Client: The target is a plasmid stabilization protein from Pseudomonadota.

Target sequence: MRLVQWSNDALDDLEKQIVHIAMDNATAARQVAKRIRETGDALKEFATGRPGRVSGTYEKSVNRLPYIIVYALNDGDTVLTILRVVHTARNWPEDDWPER

Starting minibinder: SLRRLAREFLSFLFRRYRGHFRHGLPPPSREEVDATFDEFMARRAAAGHHHHHHHYHRRDLRAMKDFVIDFFLGLFQ

A model of the two together, with the target as the first chain:
Amino acid sequence: MRLVQWSNDALDDLEKQIVHIAMDNATAARQVAKRIRETGDALKEFATGRPGRVSGTYEKSVNRLPYIIVYALNDGDTVLTILRVVHTARNWPEDDWPER
Amino acid sequence: SLRRLAREFLSFLFRRYRGHFRHGLPPPSREEVDATFDEFMARRAAAGHHHHHHHYHRRDLRAMKDFVIDFFLGLFQ
Repeated sequence: MRLVQWSNDALDDLEKQIVHIAMDNATAARQVAKRIRETGDALKEFATGRPGRVSGTYEKSVNRLPYIIVYALNDGDTVLTILRVVHTARNWPEDDWPER
Repeated sequence: SLRRLAREFLSFLFRRYRGHFRHGLPPPSREEVDATFDEFMARRAAAGHHHHHHHYHRRDLRAMKDFVIDFFLGLFQ
């Protein structure tokens, strides 16, 4: 198993996504937060993401939700760093792919 | 507006307690988060938010605070 750590940028992304939803639907916001954390934590055992749009990154879709976890593996694949949590723009609420 | 204040307070809670989310730790106590609300309001006053001279009814402010805290603590379940 590898160590999973969340970057400050990823935690900031999570905050933005959840605060945005919570003002309109607290139950949905709670479910989204839980699912994103579970998806990221699961990468410690199986890093099942696909090669990301940015060279050197990988992307894991959060099942049934319009979110992608962007991560990188460090030397030796012993540490997985979650870099961003991004909202997919085209199939869900408005936000575009954020700058990195 | 009271909705904007709620959003700002929730964001403040996320920043204050981000380690709890990162590591899956138990939530802070309700008493601790109540004190954090007082700190949040004090920081807003000190930052010169003079443009927000809106009178919030005390009952409405308390209801907003309780709603946000309950939501935030619920994220840990």

Consultant: Every structure and outcome here is a computed prediction, untested by experiment.

Client: The first trial changes the binder's R to L at position 3, S to T at position 11 and F to H at position 14. What happens to the bound state?

Consultant: It is predicted to be greatly destabilised, so the starting design remains the reference. In its first helix, R3 forms a salt bridge with target D24, S11 hydrogen-bonds to target E15, and F14 lies against target E15, I18 and V19. The variant has no reliable placement, and no single substitution can be blamed.

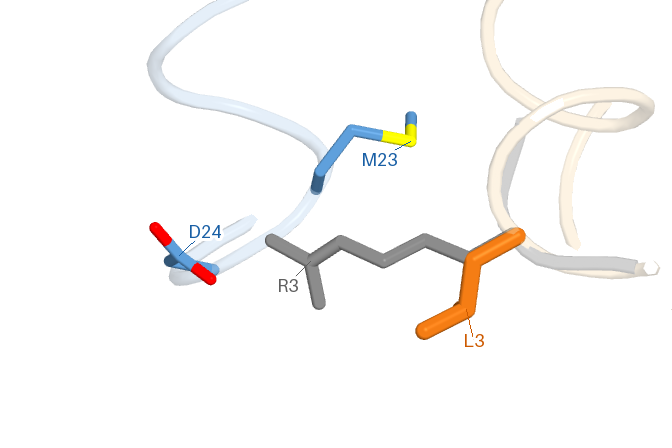
R to L at position 3 is overlaid on the earlier pose near target M23 and D24, with the old side chain gray, the new one orange and target residues blue. Only one of the repeated predictions is pictured each time, with dashes for its possible hydrogen bonds; the text counts only contacts that most of the models share.

Client: What is the expected effect of A to G at position 6?

Consultant: It is expected to enhance binding, and becomes the reference. Either residue only grazes target M23, but binder F67 and V68 in the third helix now reach that methionine. Removing a methyl group may let them settle closer.

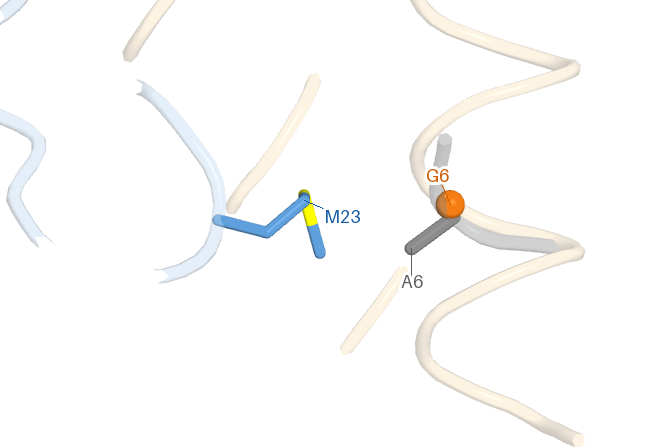
A to G at position 6 is shown beside target M23.

Client: Say we put in F to M at position 14. Gain, loss or no real change?

Consultant: A predicted gain, carried forward. M14 keeps contact with target E15 and I18 but leaves V19. Binder R18 loses a hydrogen bond to the backbone of target N8, while binder F21 gains target L11, L14 and R37. A slimmer, flexible side chain may seat this helix better.

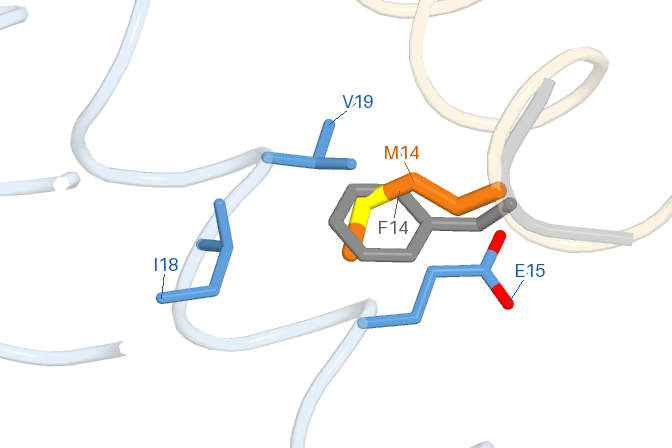
F to M at position 14 is shown with target E15, I18 and V19.

Client: Would R to K at position 18 be worth keeping?

Consultant: No, predicted binding declines sharply. R18 rests on target L11 and forms salt bridges with D12 and E15. Lysine keeps L11 and D12, but target E15 pairs with binder R15 instead. Charge alone seems insufficient, perhaps because arginine's broad tip can span both acids.

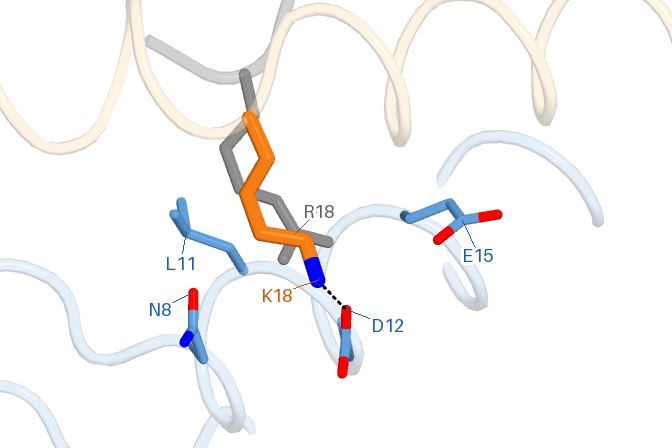
R to K at position 18 is shown with target N8, L11, D12 and E15.

Client: How do R to K at position 7, P to A at position 27 and F to M at position 71 affect the bound state?

Consultant: It is essentially unaltered in the prediction, so the reference stands. K7 retains target V19 and M23, and loop position 27 has no lasting target contact. In the third helix, M71 keeps target A22 and A26 but gives up I18, A29 and R30. Binder L75 picks up target I18, possibly compensating.

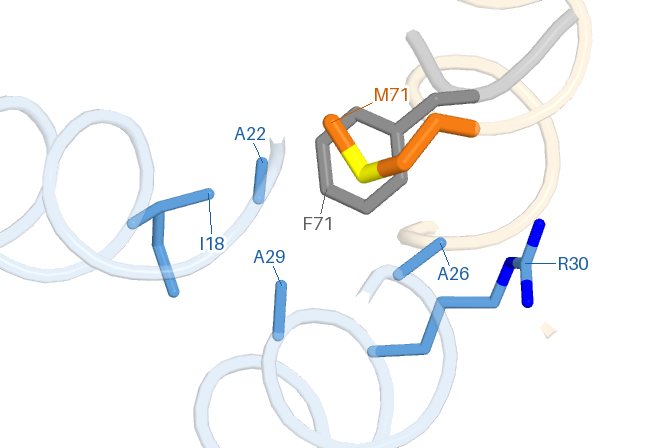
F to M at position 71 is shown with target I18, A22, A26, A29 and R30.

Client: What should I expect from R to E at position 7, R to S at position 18 and G to S at position 74?

Consultant: They are expected to diminish binding greatly. S18 loses the salt bridges to target D12 and E15, and binder F21 leaves target L11 and R37. E7 still touches target V19 and M23, and S74 adds a hydrogen bond to target R30. Given the lysine result at position 18, losing that arginine is a plausible cause, though this trial does not isolate it.

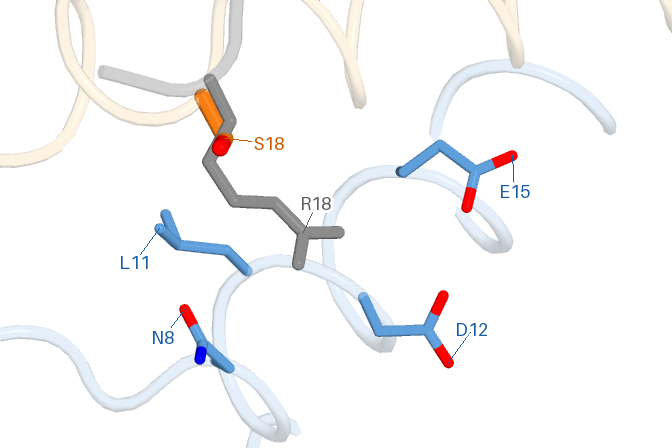
R to S at position 18 is shown with target N8, L11, D12 and E15.

Client: Take R to K at position 7 alone. Gain, loss or neither?

Consultant: No real change is predicted, and it is not adopted. Both residues lie against target V19 and M23, probably through their long hydrocarbon stems. Binder R3 loses its hydrogen bond to the backbone of target M23, at little apparent cost.

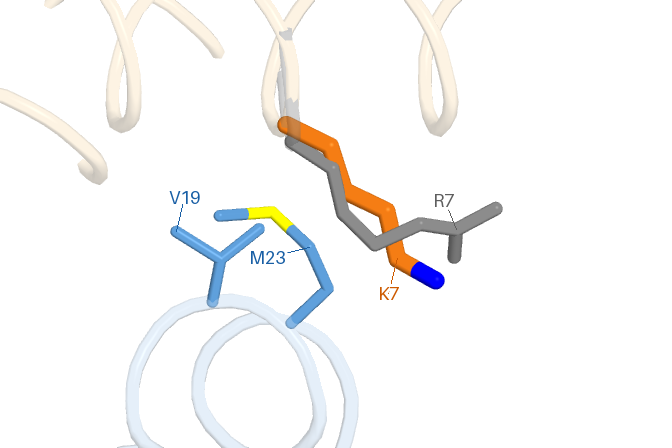
R to K at position 7 is shown with target V19 and M23.

Client: Is R to Y at position 3 worth adopting?

Consultant: Not especially; predicted binding barely changes. Tyrosine still covers target M23 and replaces the salt bridge to D24 with a hydrogen bond, suggesting that positive charge is optional here.

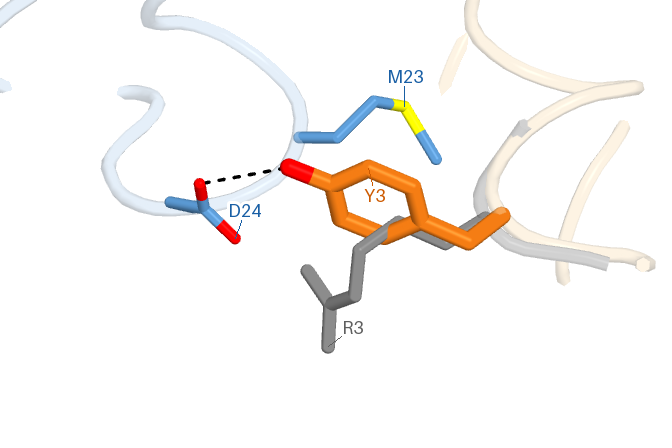
R to Y at position 3 is shown with target M23 and D24.

Client: How does the bound state respond to L to F at position 10, F to Y at position 21 and R to A at position 22?

Consultant: It is modelled as strongly destabilised, with no dependable pose. In the reference, L10 touches target V19, F21 meets target L11, L14 and R37, and R22 hydrogen-bonds to target N8 while leaning on L11. Crowding at position 10 or losing arginine's reach at 22 could matter, but neither is tested alone.

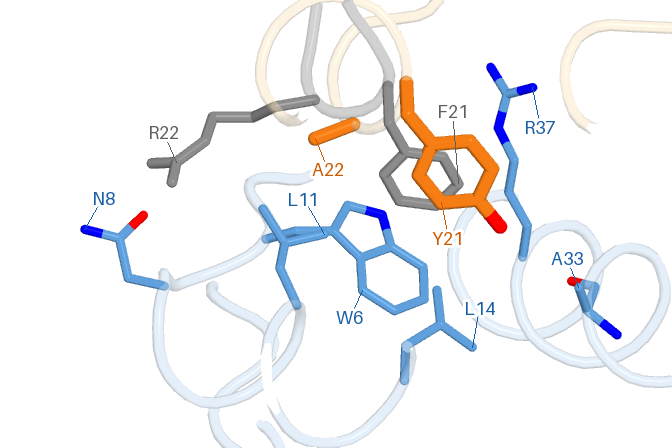
F to Y at position 21 and R to A at position 22 are shown with target W6, N8, L11, L14, A33 and R37.

Client: Briefly, what does F to Y at position 21 do by itself?

Consultant: It is expected to have little effect on binding, and the reference stays. The more polar ring keeps target R37 but leaves L11 and L14. This substitution alone therefore does not account for the preceding loss.

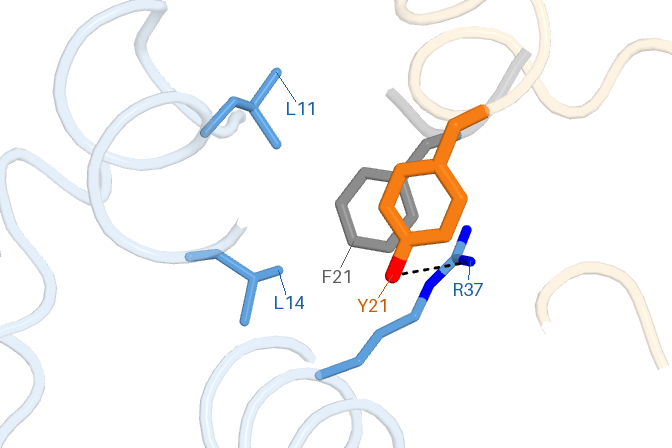
F to Y at position 21 is shown with target L11, L14 and R37.

Client: Suppose we introduce R to P at position 7. Gain, loss or no change?

Consultant: A large predicted loss. Arginine lies across target V19 and M23, whereas the proline variant cannot be placed with confidence. Proline lacks the backbone hydrogen-bond donor a helix relies on, so it may distort the first helix.

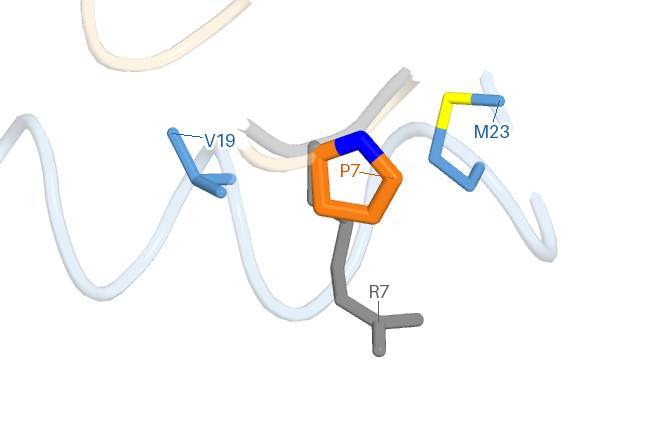
R to P at position 7 is overlaid on the earlier pose near target V19 and M23.

Client: Would L to P at position 73 earn a place?

Consultant: Not really; computed binding hardly moves. Neither residue steadily touches the target from this spot in the third helix. Nearby, binder V68 leaves target M23, while binder F67 gains target A22 and binder D70 gains a backbone hydrogen bond to target R30. Proline may be easier to accommodate near the chain's end.

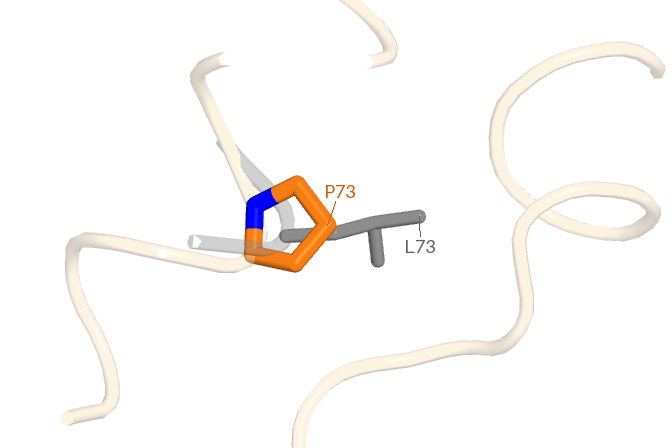
L to P at position 73 is shown with no target residue close enough to draw.

Client: How would you characterise the impact of R to I at position 7?

Consultant: The bound state is predicted to be severely destabilised, leaving no trustworthy pose. Although target V19 and M23 are hydrophobic, a greasy replacement is apparently insufficient. Isoleucine is shorter and branches near the backbone, so it may not reach across them as arginine and lysine do. Losing the charge could also matter.

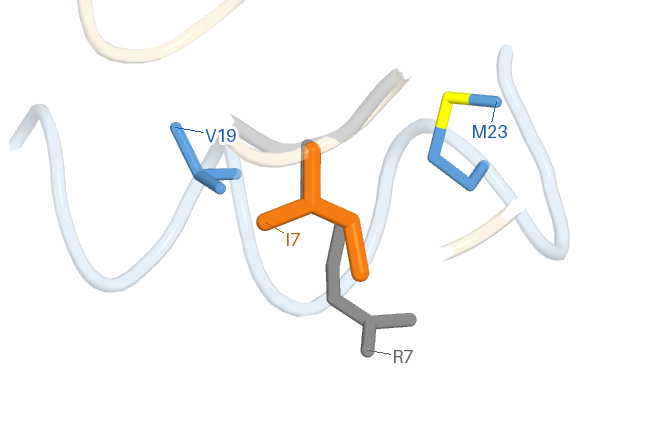
R to I at position 7 is overlaid on the earlier pose near target V19 and M23.

Client: What is expected of S to W at position 11, G to R at position 24 and F to M at position 71?

Consultant: They are expected to enhance binding, and all enter the reference. Where S11 only brushes target V19, W11 covers both E15 and V19. In the loop, G24 has no steady contact, but R24 forms a salt bridge with target D41 and lies against target R37, despite their like charges. M71 keeps target A22, A26 and A29 while dropping I18 and R30, and binder L75 again takes up I18. The new loop contact may help, but the credit belongs to the combination.

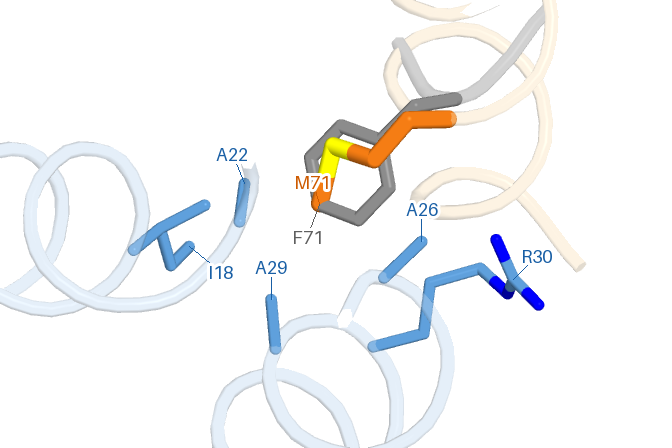
F to M at position 71 is shown with target I18, A22, A26, A29 and R30.

Client: On this reference, is R to K at position 7 a gain, a loss or neither?

Consultant: Neither, by the prediction, so arginine stays. Lysine again preserves the contacts with target V19 and M23, consistent with a long, flexible, positive side chain suiting this spot.

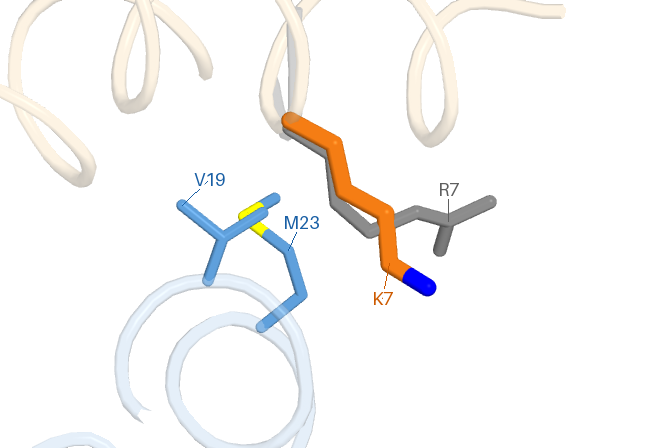
R to K at position 7 is shown beside target V19 and M23.

Client: Would W to S at position 11, F to Y at position 21 and D to N at position 66 be worth keeping?

Consultant: Yes, predicted binding improves, making this the reference. S11 trades tryptophan's packing for a hydrogen bond to target E15, so the large ring appears dispensable. Y21 leaves target L11 but keeps L14 and R37, including a backbone hydrogen bond to the latter, and binder R22 gains one there too. Position 66 has no steady target contact either way. Other contacts are lost, including binder R7 with target M23, so the contacts do not clearly explain the improvement.

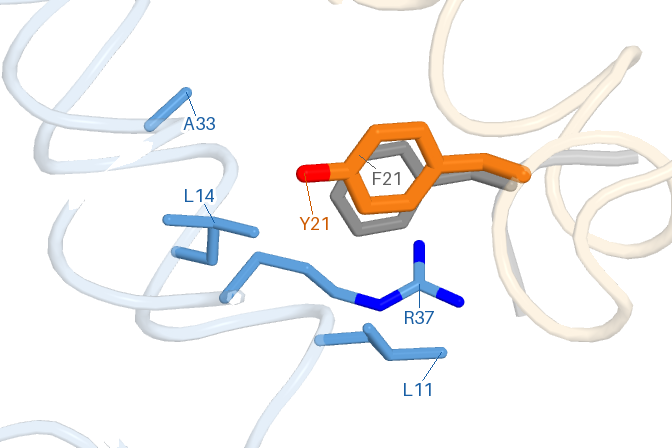
F to Y at position 21 is shown with target L11, L14, A33 and R37.

Client: Which design is best overall?

Consultant: This last one, predicted to bind far better than the start, with a confidently modelled interface. It carries G6, M14, Y21, R24, N66 and M71, with position 11 back to serine.

Final sequence: SLRRLGREFLSFLMRRYRGHYRHRLPPPSREEVDATFDEFMARRAAAGHHHHHHHYHRRDLRAMKNFVIDMFLGLFQ

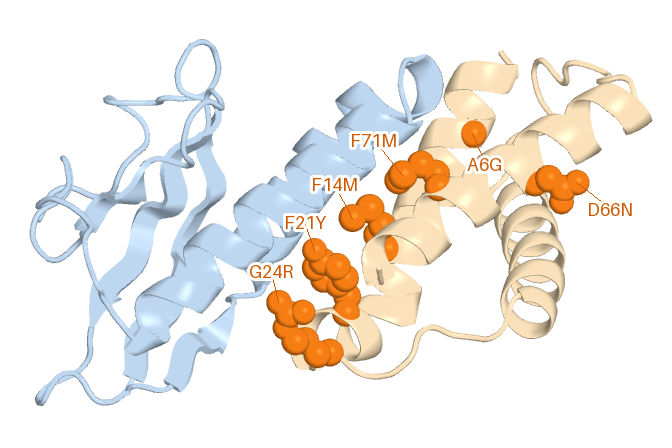
The final complex shows the target in pale blue and the binder in pale orange, with side chains that differ from the start as orange spheres.

Client: What does this target want from a binder?

Consultant: The predictions favor hydrophobic cover for target I18, V19, A22, M23 and A26, supplied by binder L10, M14, F67, V68 and M71. Glycine is preferred to alanine at binder position 6, and methionine to phenylalanine at 14.

Around that patch, they favor arginine at 18 for target D12 and E15, and arginine or lysine at 7 over target V19. The best design also has an aromatic ring at 21 against target R37, R22 at target N8 and R24 at target D41, though their separate contributions are uncertain. Position 3 accepts arginine or tyrosine as a partner for target D24.

They argue against proline or isoleucine at binder position 7 and against shortening R18, even to lysine. H14, F10 and A22 deserve caution, but appear only in combinations.